# Mutating a minibinder against the protease Prp

The target is the ribosomal processing cysteine protease Prp from a Clostridiaceae bacterium.

Target sequence: MIEVRVSKWGGVCSLVVEGHAGAAPKGRDIVCAAASALVYALDGTLRAFGAVVEGGLSPGRAVIRCGDNDRVRTAFLVAAVGFAQLQASYPQFVRASFEGLSC

Starting binder sequence: SPSSFELTATLRVPRRPGMEEKAEVFVRTLIRTFAERLGLSEEEVERLLGVTIREDEEYIYIIFVLRLDPEDPKHRQLVALFLILVSQEDGLAQ

The two are predicted to dock like this:
């Protein structure tokens, strides 16, 4: 199971992704690959904005925190939509929750 | 339903005079917009979208639970609309 939390409060946007889907053998798990792609796209986009990005990316755990502004909130919304749609396609492997999406 | 999935989103807004009423207006507006975009009645949307309002000393929490059939392609497209509408509240953040 991949557990995802997307939150926004106190002027900080956060993404936490933990676990493994277990949808296929290692190297062929398309659910884990999709989750990783969303994490790397968010991280790369925020850094390309020149934003200060906190947290860490490691196997089975990703944390991304960033001070919000219009661009940062939009980037996090794209990631949130991506994980929600991934859950819709693979509800047995992905669970996502969203908190404080309004500023 | 055994084939459905649930998407949960929570808004947390500061508790201040008039905010409960603004929260109610926001929820009604979201349901109406969702119904218009889906070509459904508001009653049908209310069967898809559960709303619970809670509060503590500092905050009002609006908890949305969207129930979708993952086999319905139209429902998957609505996940994005739902998150966009919940995230773009104009009056609750004031």
């Amino acid at each position: 199971m991949i557990e995802v939390r997307v939150s926004k409060w106190g002027g900080v946007c956060s993404l936490v992704v933990e676990g493994h889907a277990g949808a296929a053998p290692k190297g062929r798990d398309i659910v884990c690959a999709a989750a990783s792609a969303l994490v790397y796209a968010l991280d790369g986009t925020l850094r390309a904005f020149g934003a200060v990005v906190e947290g860490g990316l490691s196997p089975g755990r990703a944390v991304i925190r960033c001070g919000d502004n219009d661009r940062v909130r939009t980037a996090f919304l794209v990631a949130a939509v991506g994980f929600a749609q991934l859950q819709a396609s693979y509800p047995q492997f992905v669970r996502a929750s969203f908190e404080g999406l309004s500023c | 339903s055994p084939s459905s999935f649930e998407l949960t989103a929570t808004l947390r807004v500061p508790r201040r005079p008039g905010m409960e009423e603004k929260a109610e207006v926001f929820v009604r507006t979201l349901i109406r917009t969702f119904a218009e975009r889906l070509g459904l009645s508001e009653e049908e949307v209310e069967r898809l979208l559960g709303v619970t309002i809670r509060e503590d000393e500092e905050y009002i929490y609006i908890i949305f639970v969207l129930r979708l059939d993952p086999e319905d392609p139209k429902h998957r497209q609505l996940v994005a609309l739902f998150l966009i509408l919940v995230s773009q509240e104009d009056g609750l953040a004031q």

All structures and changes in binding described here are computed predictions, not measurements.

## 1. Binder positions 5, 7 and 9

Is a mutant with phenylalanine 5 to serine, leucine 7 to serine and alanine 9 to methionine worth pursuing?

Result: No, it is predicted to bind worse, and the starting design remains the reference. In the binder's first strand, Phe5 lies against target Gln87, Ala88 and Pro91, and Leu7 against target Ala84 and Phe98, which Ala9 only grazes. The mutant cannot be placed reliably, perhaps because small, polar serines leave this nonpolar surface uncovered.

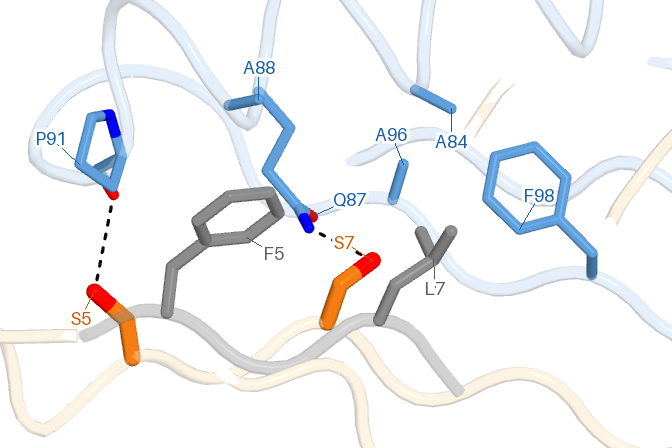
Leucine 7 and phenylalanine 5 to serine near target Ala84, Gln87, Ala88, Pro91 and Phe98, with old side chains gray, new ones orange and target residues blue. In every panel, a dashed line is a polar contact in that particular model; only those that persist from model to model count as bonds in the text.

## 2. Binder positions 6 and 76

Do glutamate 6 to leucine and arginine 76 to lysine gain or lose affinity?

Result: Neither; predicted affinity is about the same, and the reference stays. Binder position 6 hydrogen-bonds to target Gln87 through its backbone, which leucine does too. In the binder's third helix, Lys76 keeps the positive charge and hydrogen-bonds to target Ser89, which arginine only brushes.

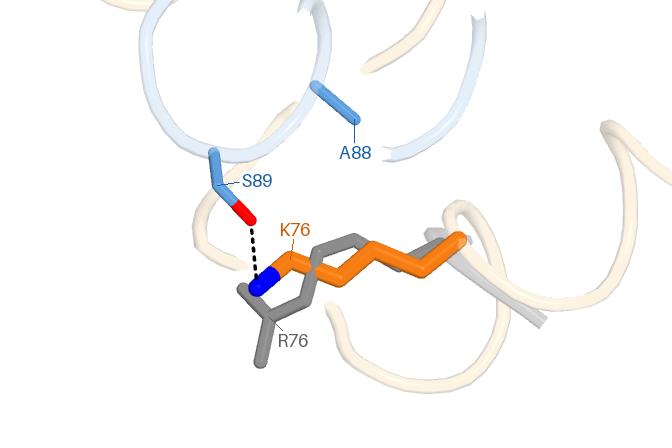
Arginine 76 to lysine beside target Ala88 and Ser89.

## 3. Binder positions 12, 76 and 79

Is the interaction likely to be reinforced by arginine 12 to glutamine, arginine 76 to tyrosine and valine 79 to leucine?

Result: No, it is predicted to be badly undermined, and the mutant is dropped. In the reference, Arg12 rests on target Trp9, Arg76 skims target Gln85, Ala88 and Ser89, and Val79 sits on target Ala84 and Gln85. Arginine pairs well with an aromatic ring, so losing Arg12 may matter, but without a trustworthy pose the cause stays open.

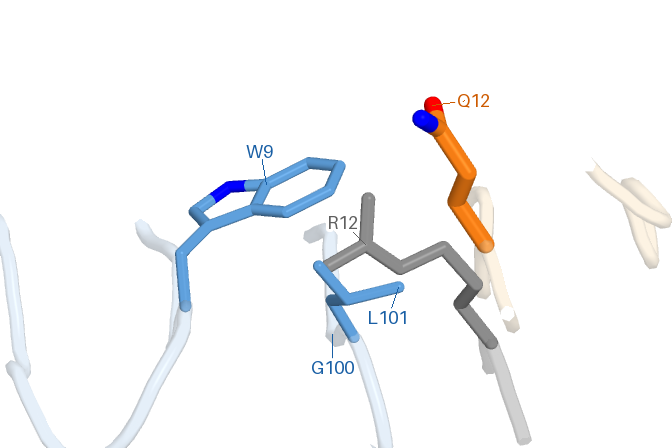
Arginine 12 to glutamine beside target Trp9, Gly100 and Leu101.

## 4. Binder positions 11, 76 and 93

Is it worth pursuing leucine 11 to valine, arginine 76 to tryptophan and alanine 93 to serine?

Result: No, modelled binding is weaker, so the reference stands. Its Leu11 touches target Leu101 and its Ala93 target Cys103, whereas the mutant finds no dependable position. Tryptophan, like tyrosine, may be too rigid for a spot that accepts flexible arginine and lysine.

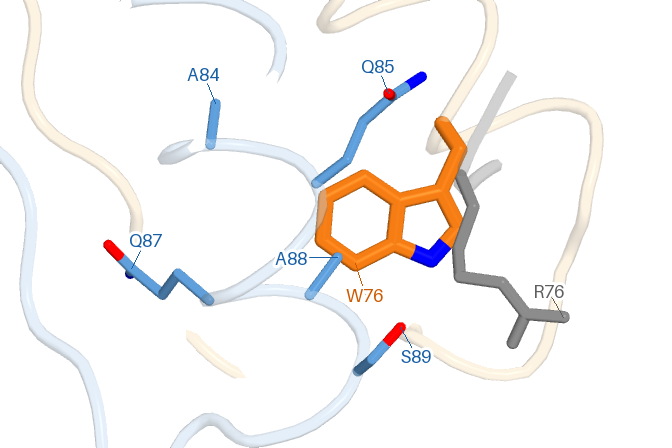
Arginine 76 to tryptophan near target Gln85, Ala88 and Ser89, with the mutant laid onto the earlier design's pose.

## 5. Binder positions 6 and 11

Could you tell me whether glutamate 6 to lysine and leucine 11 to glutamine lose or gain affinity?

Result: The prediction shows no clear gain or loss, and neither is kept. The backbone bond from binder position 6 to target Gln87 survives the charge reversal. Gln11 gives up target Leu101 but lies against target Gly100 and hydrogen-bonds to its backbone, possibly an even trade.

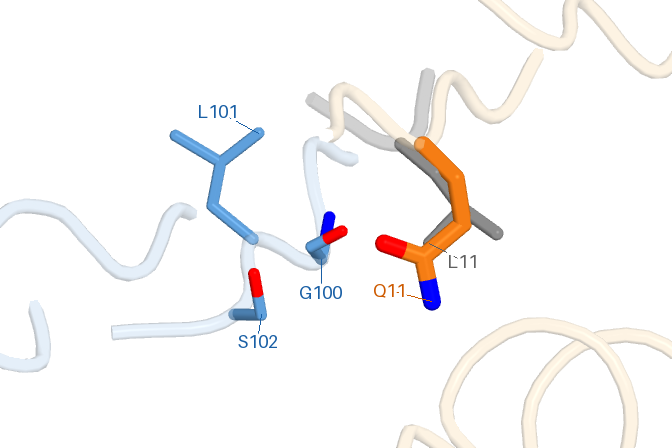
Leucine 11 to glutamine beside target Gly100, Leu101 and Ser102.

## 6. Binder positions 7 and 11

Are leucine 7 to glutamine and leucine 11 to phenylalanine likely to strengthen the interaction?

Result: No, they are expected to weaken it, and the reference is unchanged. The leucines cover target Ala84, Phe98 and Leu101, and the mutant's placement is uncertain. A polar residue at binder position 7 again looks unsuitable, though the bulky Phe11 could also be responsible.

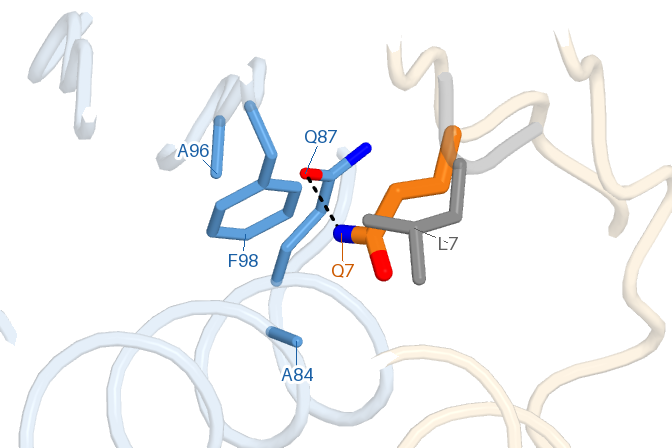
Leucine 7 to glutamine near target Ala84, Gln87 and Phe98.

## 7. Binder positions 5 and 83

Does the mutant with phenylalanine 5 to isoleucine and leucine 83 to isoleucine merit pursuit?

Result: Yes, it is predicted to bind better and becomes the reference. Ile83, in the third helix, keeps leucine's contacts with target Ala80, Val81 and Phe98 and adds target Ala84, suggesting that its branching fits this hydrophobic patch. Ile5 holds target Ala88 and Pro91 but leaves Gln87, while binder Leu7 shifts from target Phe98 to Gln87. Either mutation could supply the gain.

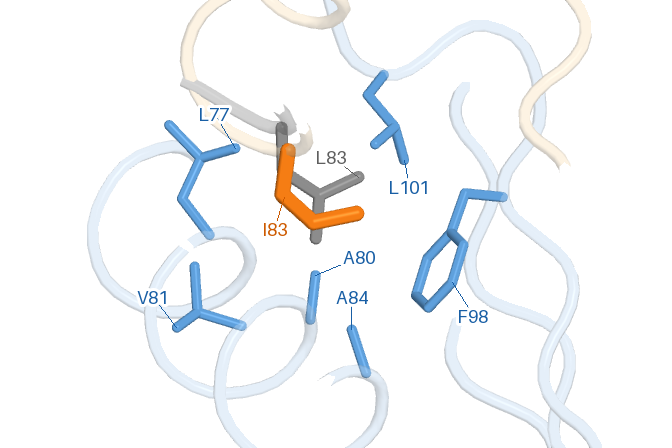
Leucine 83 to isoleucine among target Ala80, Val81, Ala84 and Phe98.

## 8. Binder positions 76 and 83

Does affinity rise or fall with arginine 76 to serine and isoleucine 83 to phenylalanine?

Result: Predicted affinity falls steeply, and both are discarded. In the reference, Arg76 leans on target Gln85 and bonds to it through the binder's backbone, while Ile83 fills the hydrophobic patch. No credible pose emerges for the mutant; the ring may crowd the patch, or serine may be too short.

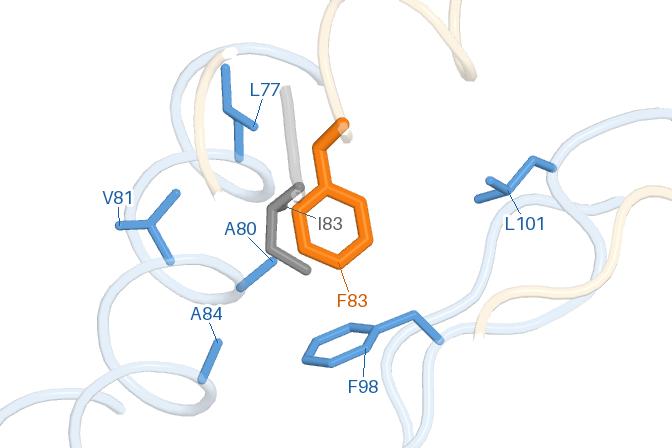
Isoleucine 83 to phenylalanine among target Ala80, Val81, Ala84 and Phe98.

## 9. Binder positions 80 and 89

Is the interaction likely to be reinforced by alanine 80 to leucine and glutamate 89 to proline?

Result: No, the prediction has it greatly undermined, and the reference holds. Leu80 presses on target Val81 and Gln85, which alanine scarcely reaches, but binder Arg76 loses its backbone bond to that glutamine. Pro89, in a loop, touches target Arg73 and forfeits glutamate's hydrogen bonds with target Ser102. The lost bonds may outweigh the added packing.

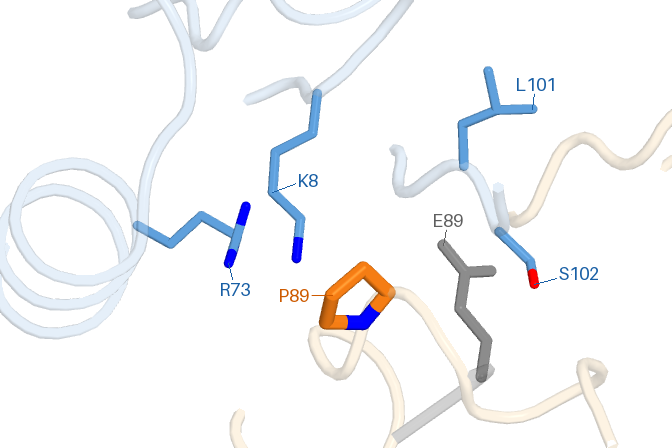
Glutamate 89 to proline near target Arg73 and Ser102, with the old binder laid onto the new pose.

## 10. Binder positions 80, 84 and 89

Is a mutant with alanine 80 to threonine, isoleucine 84 to valine and glutamate 89 to asparagine worth pursuing?

Result: Yes, computed binding improves, making it the new reference. Thr80 packs against target Val81 and hydrogen-bonds to target Gln85; its methyl and hydroxyl plausibly suit this mixed surface. Val84 settles on target Leu77, which isoleucine only grazes. Asn89 exchanges the bonds with target Ser102 for contact with Leu101, so those bonds appear dispensable.

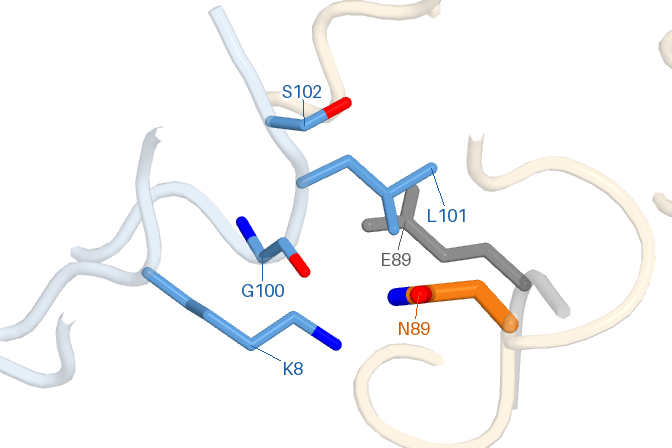
Glutamate 89 to asparagine near target Leu101 and Ser102.

## 11. Binder positions 6 and 7

Would glutamate 6 to alanine and leucine 7 to threonine gain or lose affinity?

Result: They are predicted to lose a great deal and are not kept. Thr7 still touches target Gln87, but Ala6 no longer bonds to it, and binder Ile5 leaves target Ala88. Binder Arg76 gains a bond to target Ser89, yet the start of the strand seems to loosen, perhaps because both replacements are smaller.

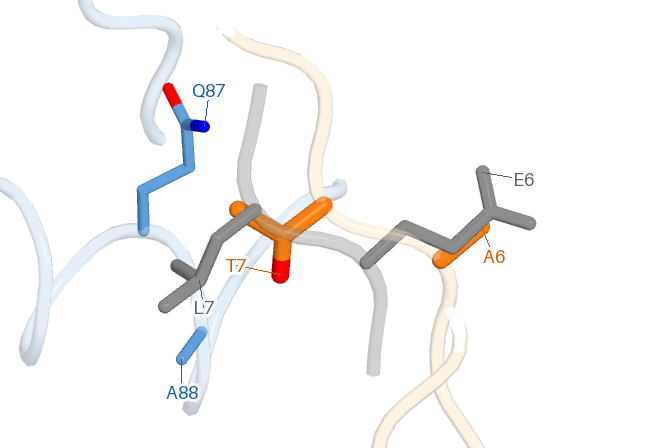
Leucine 7 to threonine and glutamate 6 to alanine near target Gln87 and Ala88, with the old binder laid onto the new pose.

## 12. Binder positions 12, 83 and 87

Are arginine 12 to tryptophan, isoleucine 83 to valine and serine 87 to leucine likely to reinforce the interaction?

Result: No, the modelled interaction weakens, and the reference stays. Trp12 retains target Trp9, adds Leu101 and pairs its backbone with target Gly100 and Ser102. Leu87 packs against target Leu77 and Phe98, where serine only brushes Leu77. The shorter Val83 loses target Ala84, which may cost more than these additions bring, though the contacts do not settle it.

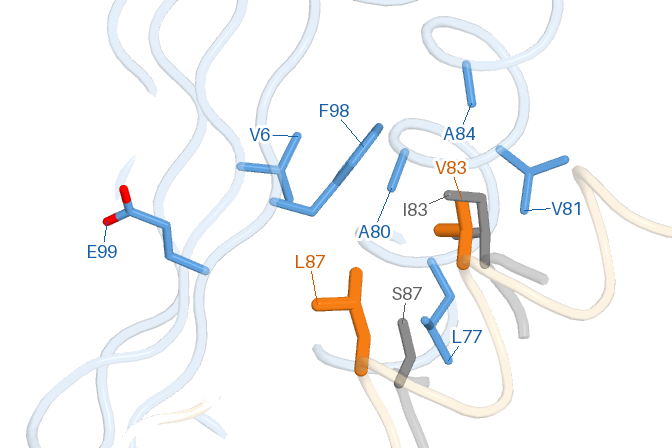
Isoleucine 83 to valine and serine 87 to leucine near target Leu77, Ala84 and Phe98.

## 13. Binder positions 6, 83 and 92

Should a mutant with glutamate 6 to aspartate, isoleucine 83 to alanine and leucine 92 to arginine be pursued?

Result: No, it is expected to bind much worse and is set aside. Asp6 keeps the backbone bond to target Gln87, and Arg92 loses only a faint touch on target Leu101. Ala83 abandons target Ala80, Ala84 and Phe98, retaining just Val81, so an underfilled hydrophobic patch is the likeliest cause.

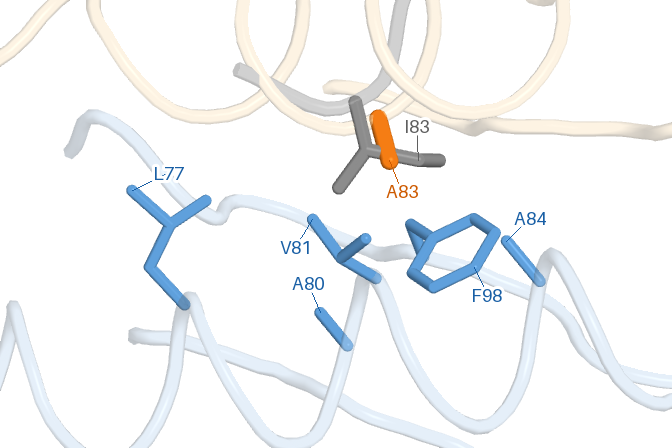
Isoleucine 83 to alanine among target Ala80, Val81, Ala84 and Phe98.

## 14. Binder positions 77 and 78

Is affinity gained or lost with glutamine 77 to arginine and leucine 78 to methionine?

Result: The prediction is a gain, and this mutant becomes the reference. Neither position has a lasting contact with the target before or after, so direct contacts do not explain it. Neighboring binder Arg76 acquires a hydrogen bond to target Ser89, but that bond also appears in mutant 11, which fares poorly.

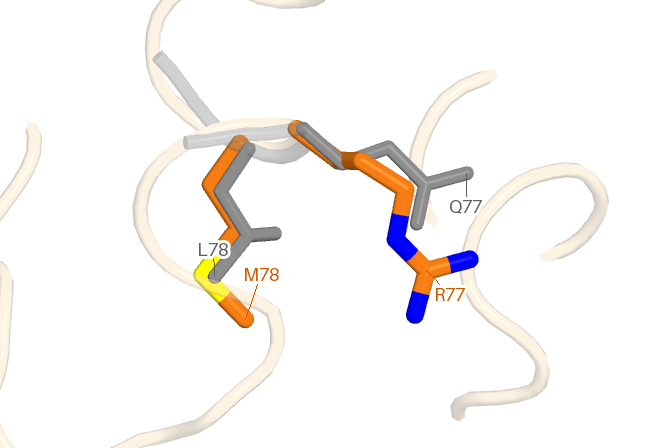
Glutamine 77 to arginine and leucine 78 to methionine, with no target residue close enough to draw.

## 15. Binder positions 14, 80 and 87

Is the interaction likely to benefit from proline 14 to lysine, threonine 80 to isoleucine and serine 87 to proline?

Result: No, it is predicted to suffer severely, and the reference stands. Pro14 only skims target Ser102 and Cys103, and Ser87 target Leu77. The mutant has no reliable pose. Isoleucine lacks the hydroxyl with which Thr80 bonds to target Gln85, and Pro87 may disrupt the binder's helix.

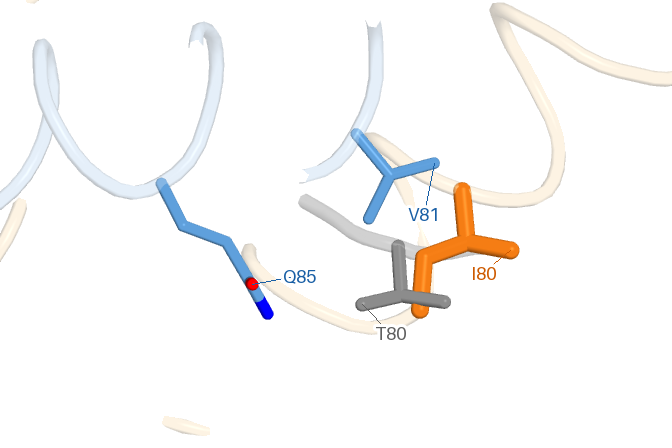
Threonine 80 to isoleucine beside target Val81 and Gln85.

## 16. Binder positions 10, 13 and 87

Is it worth pursuing threonine 10 to arginine, valine 13 to leucine and serine 87 to tyrosine?

Result: Yes, predicted binding is stronger, and this is the new reference. Where serine hardly meets target Leu77, Tyr87 spans target Val6, Lys8, Arg73, Leu77 and Leu101, and its backbone bonds to Lys8. Binder Gln88 also gains target Leu77. Arg10 keeps the backbone pairing with target Phe98 and swaps Gly100 for Leu101, while Leu13 stays peripheral. Tyrosine's broad coverage probably contributes most, though it is not tested alone.

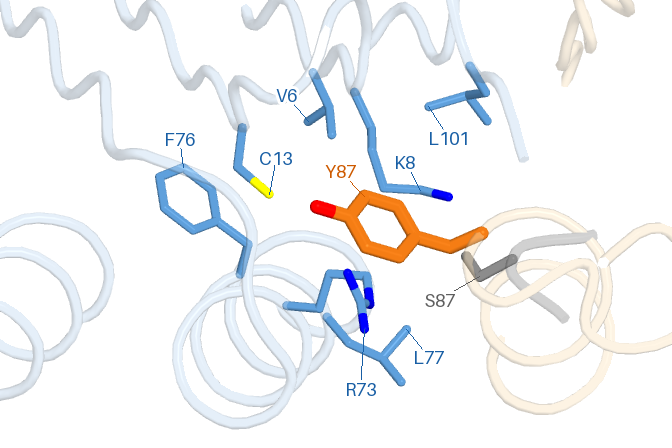
Serine 87 to tyrosine among target Val6, Lys8, Arg73, Leu77 and Leu101.

## 17. Binder positions 5, 11 and 87

Could you tell me how affinity responds to isoleucine 5 to leucine, leucine 11 to valine and tyrosine 87 to phenylalanine?

Result: Computed affinity drops, so the reference is retained. Leu5 adds target Pro91, and Val11 still meets target Leu101. Phe87 keeps target Val6, Leu77 and the backbone bond, but trades packing on target Lys8, Arg73 and Leu101 for Ala80 and Phe98. Binder Arg10 also loses its pairing with target Leu101. Tyrosine's hydroxyl may help orient the ring toward the charged residues.

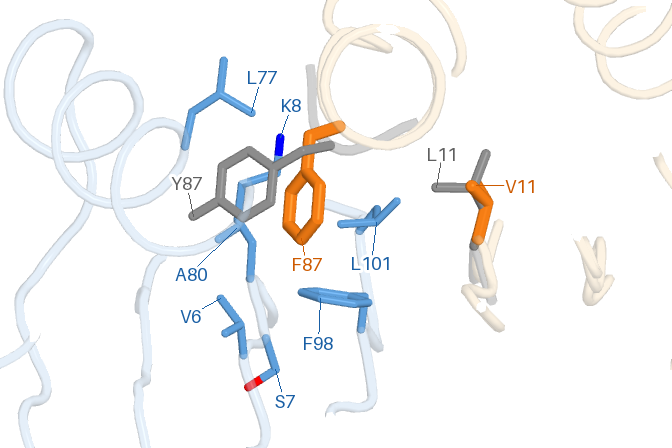
Tyrosine 87 to phenylalanine and leucine 11 to valine near target Val6, Lys8, Leu77, Phe98 and Leu101.

## 18. Binder positions 79, 83 and 84

Are valine 79 to isoleucine, isoleucine 83 to serine and valine 84 to isoleucine likely to reinforce the interaction?

Result: No, they are predicted to undermine it, and none is kept. Both new isoleucines preserve the valines' contacts, but Ser83 loses target Ala80, Val81 and Ala84, touching only Phe98. Binder Leu7 gains target Ala84 and Phe98, apparently too little to offset a small polar residue in the hydrophobic patch.

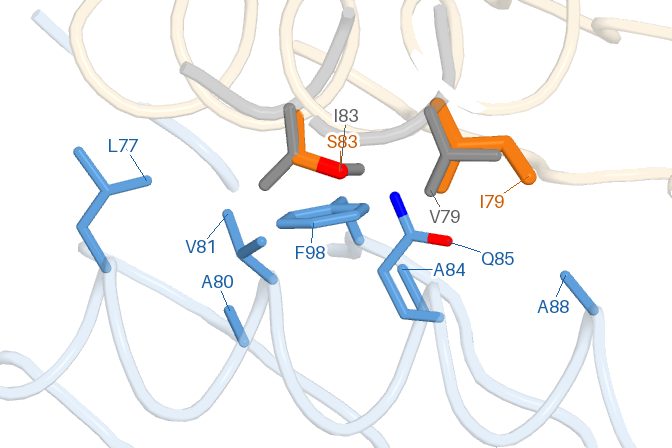
Isoleucine 83 to serine and valine 79 to isoleucine near target Ala80, Val81, Ala84, Gln85 and Phe98.

## 19. Binder positions 79, 87 and 88

Is a mutant with valine 79 to threonine, tyrosine 87 to serine and glutamine 88 to asparagine worth pursuing?

Result: No, it is expected to bind worse, and the reference stays. Thr79 still rests on target Ala84 and Gln85. Ser87 surrenders tyrosine's contacts except for a faint one with target Leu77, which the shorter Asn88 no longer reaches. Binder Arg10 and Leu11 also part from target Leu101. This fits the inference that the ring anchors this end of the interface.

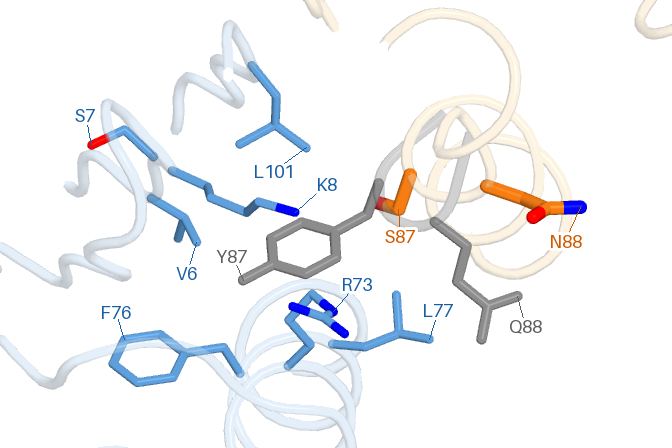
Tyrosine 87 to serine and glutamine 88 to asparagine near target Val6, Lys8, Arg73, Leu77 and Leu101.

## The best design

Mutant 16, which inherits the mutations of mutants 7, 10 and 14, is the best overall. It is predicted to bind far better than the starting design, and its interface is modelled with confidence.

Final binder sequence: SPSSIELTARLRLPRRPGMEEKAEVFVRTLIRTFAERLGLSEEEVERLLGVTIREDEEYIYIIFVLRLDPEDPKHRRMVTLFIVLVYQNDGLAQ

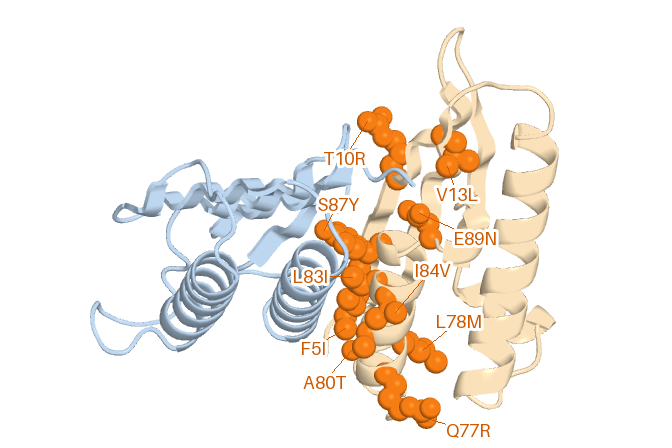
The whole final complex, with the target pale blue, the binder pale orange and side chains that differ from the start as orange spheres.

## What does this target want from a binder?

The predictions favor a strand and a helix working together, although every preference here is inferred from mutations made in groups. In the strand, binder positions 10 and 12 pair their backbones with target Phe98 and Leu101, and Arg12 rests on target Trp9. Nonpolar isoleucine at 5 and leucine at 7 are favored. Position 6 bonds through its backbone and tolerates leucine or lysine.

In the helix, the predictions favor isoleucine at 83 for the patch of target Ala80, Val81, Ala84 and Phe98, and tyrosine at 87 to reach target Val6, Lys8, Arg73, Leu77 and Leu101. Around these, they favor threonine at 80 to bond with target Gln85, valines at 79 and 84 for compact packing, and a long, positively charged side chain at 76 near target Ser89.

They disfavor binders with polar residues at 7, smaller or aromatic residues at 83, aromatics or serine at 76, larger hydrophobic residues at 80, and proline at 87 or 89.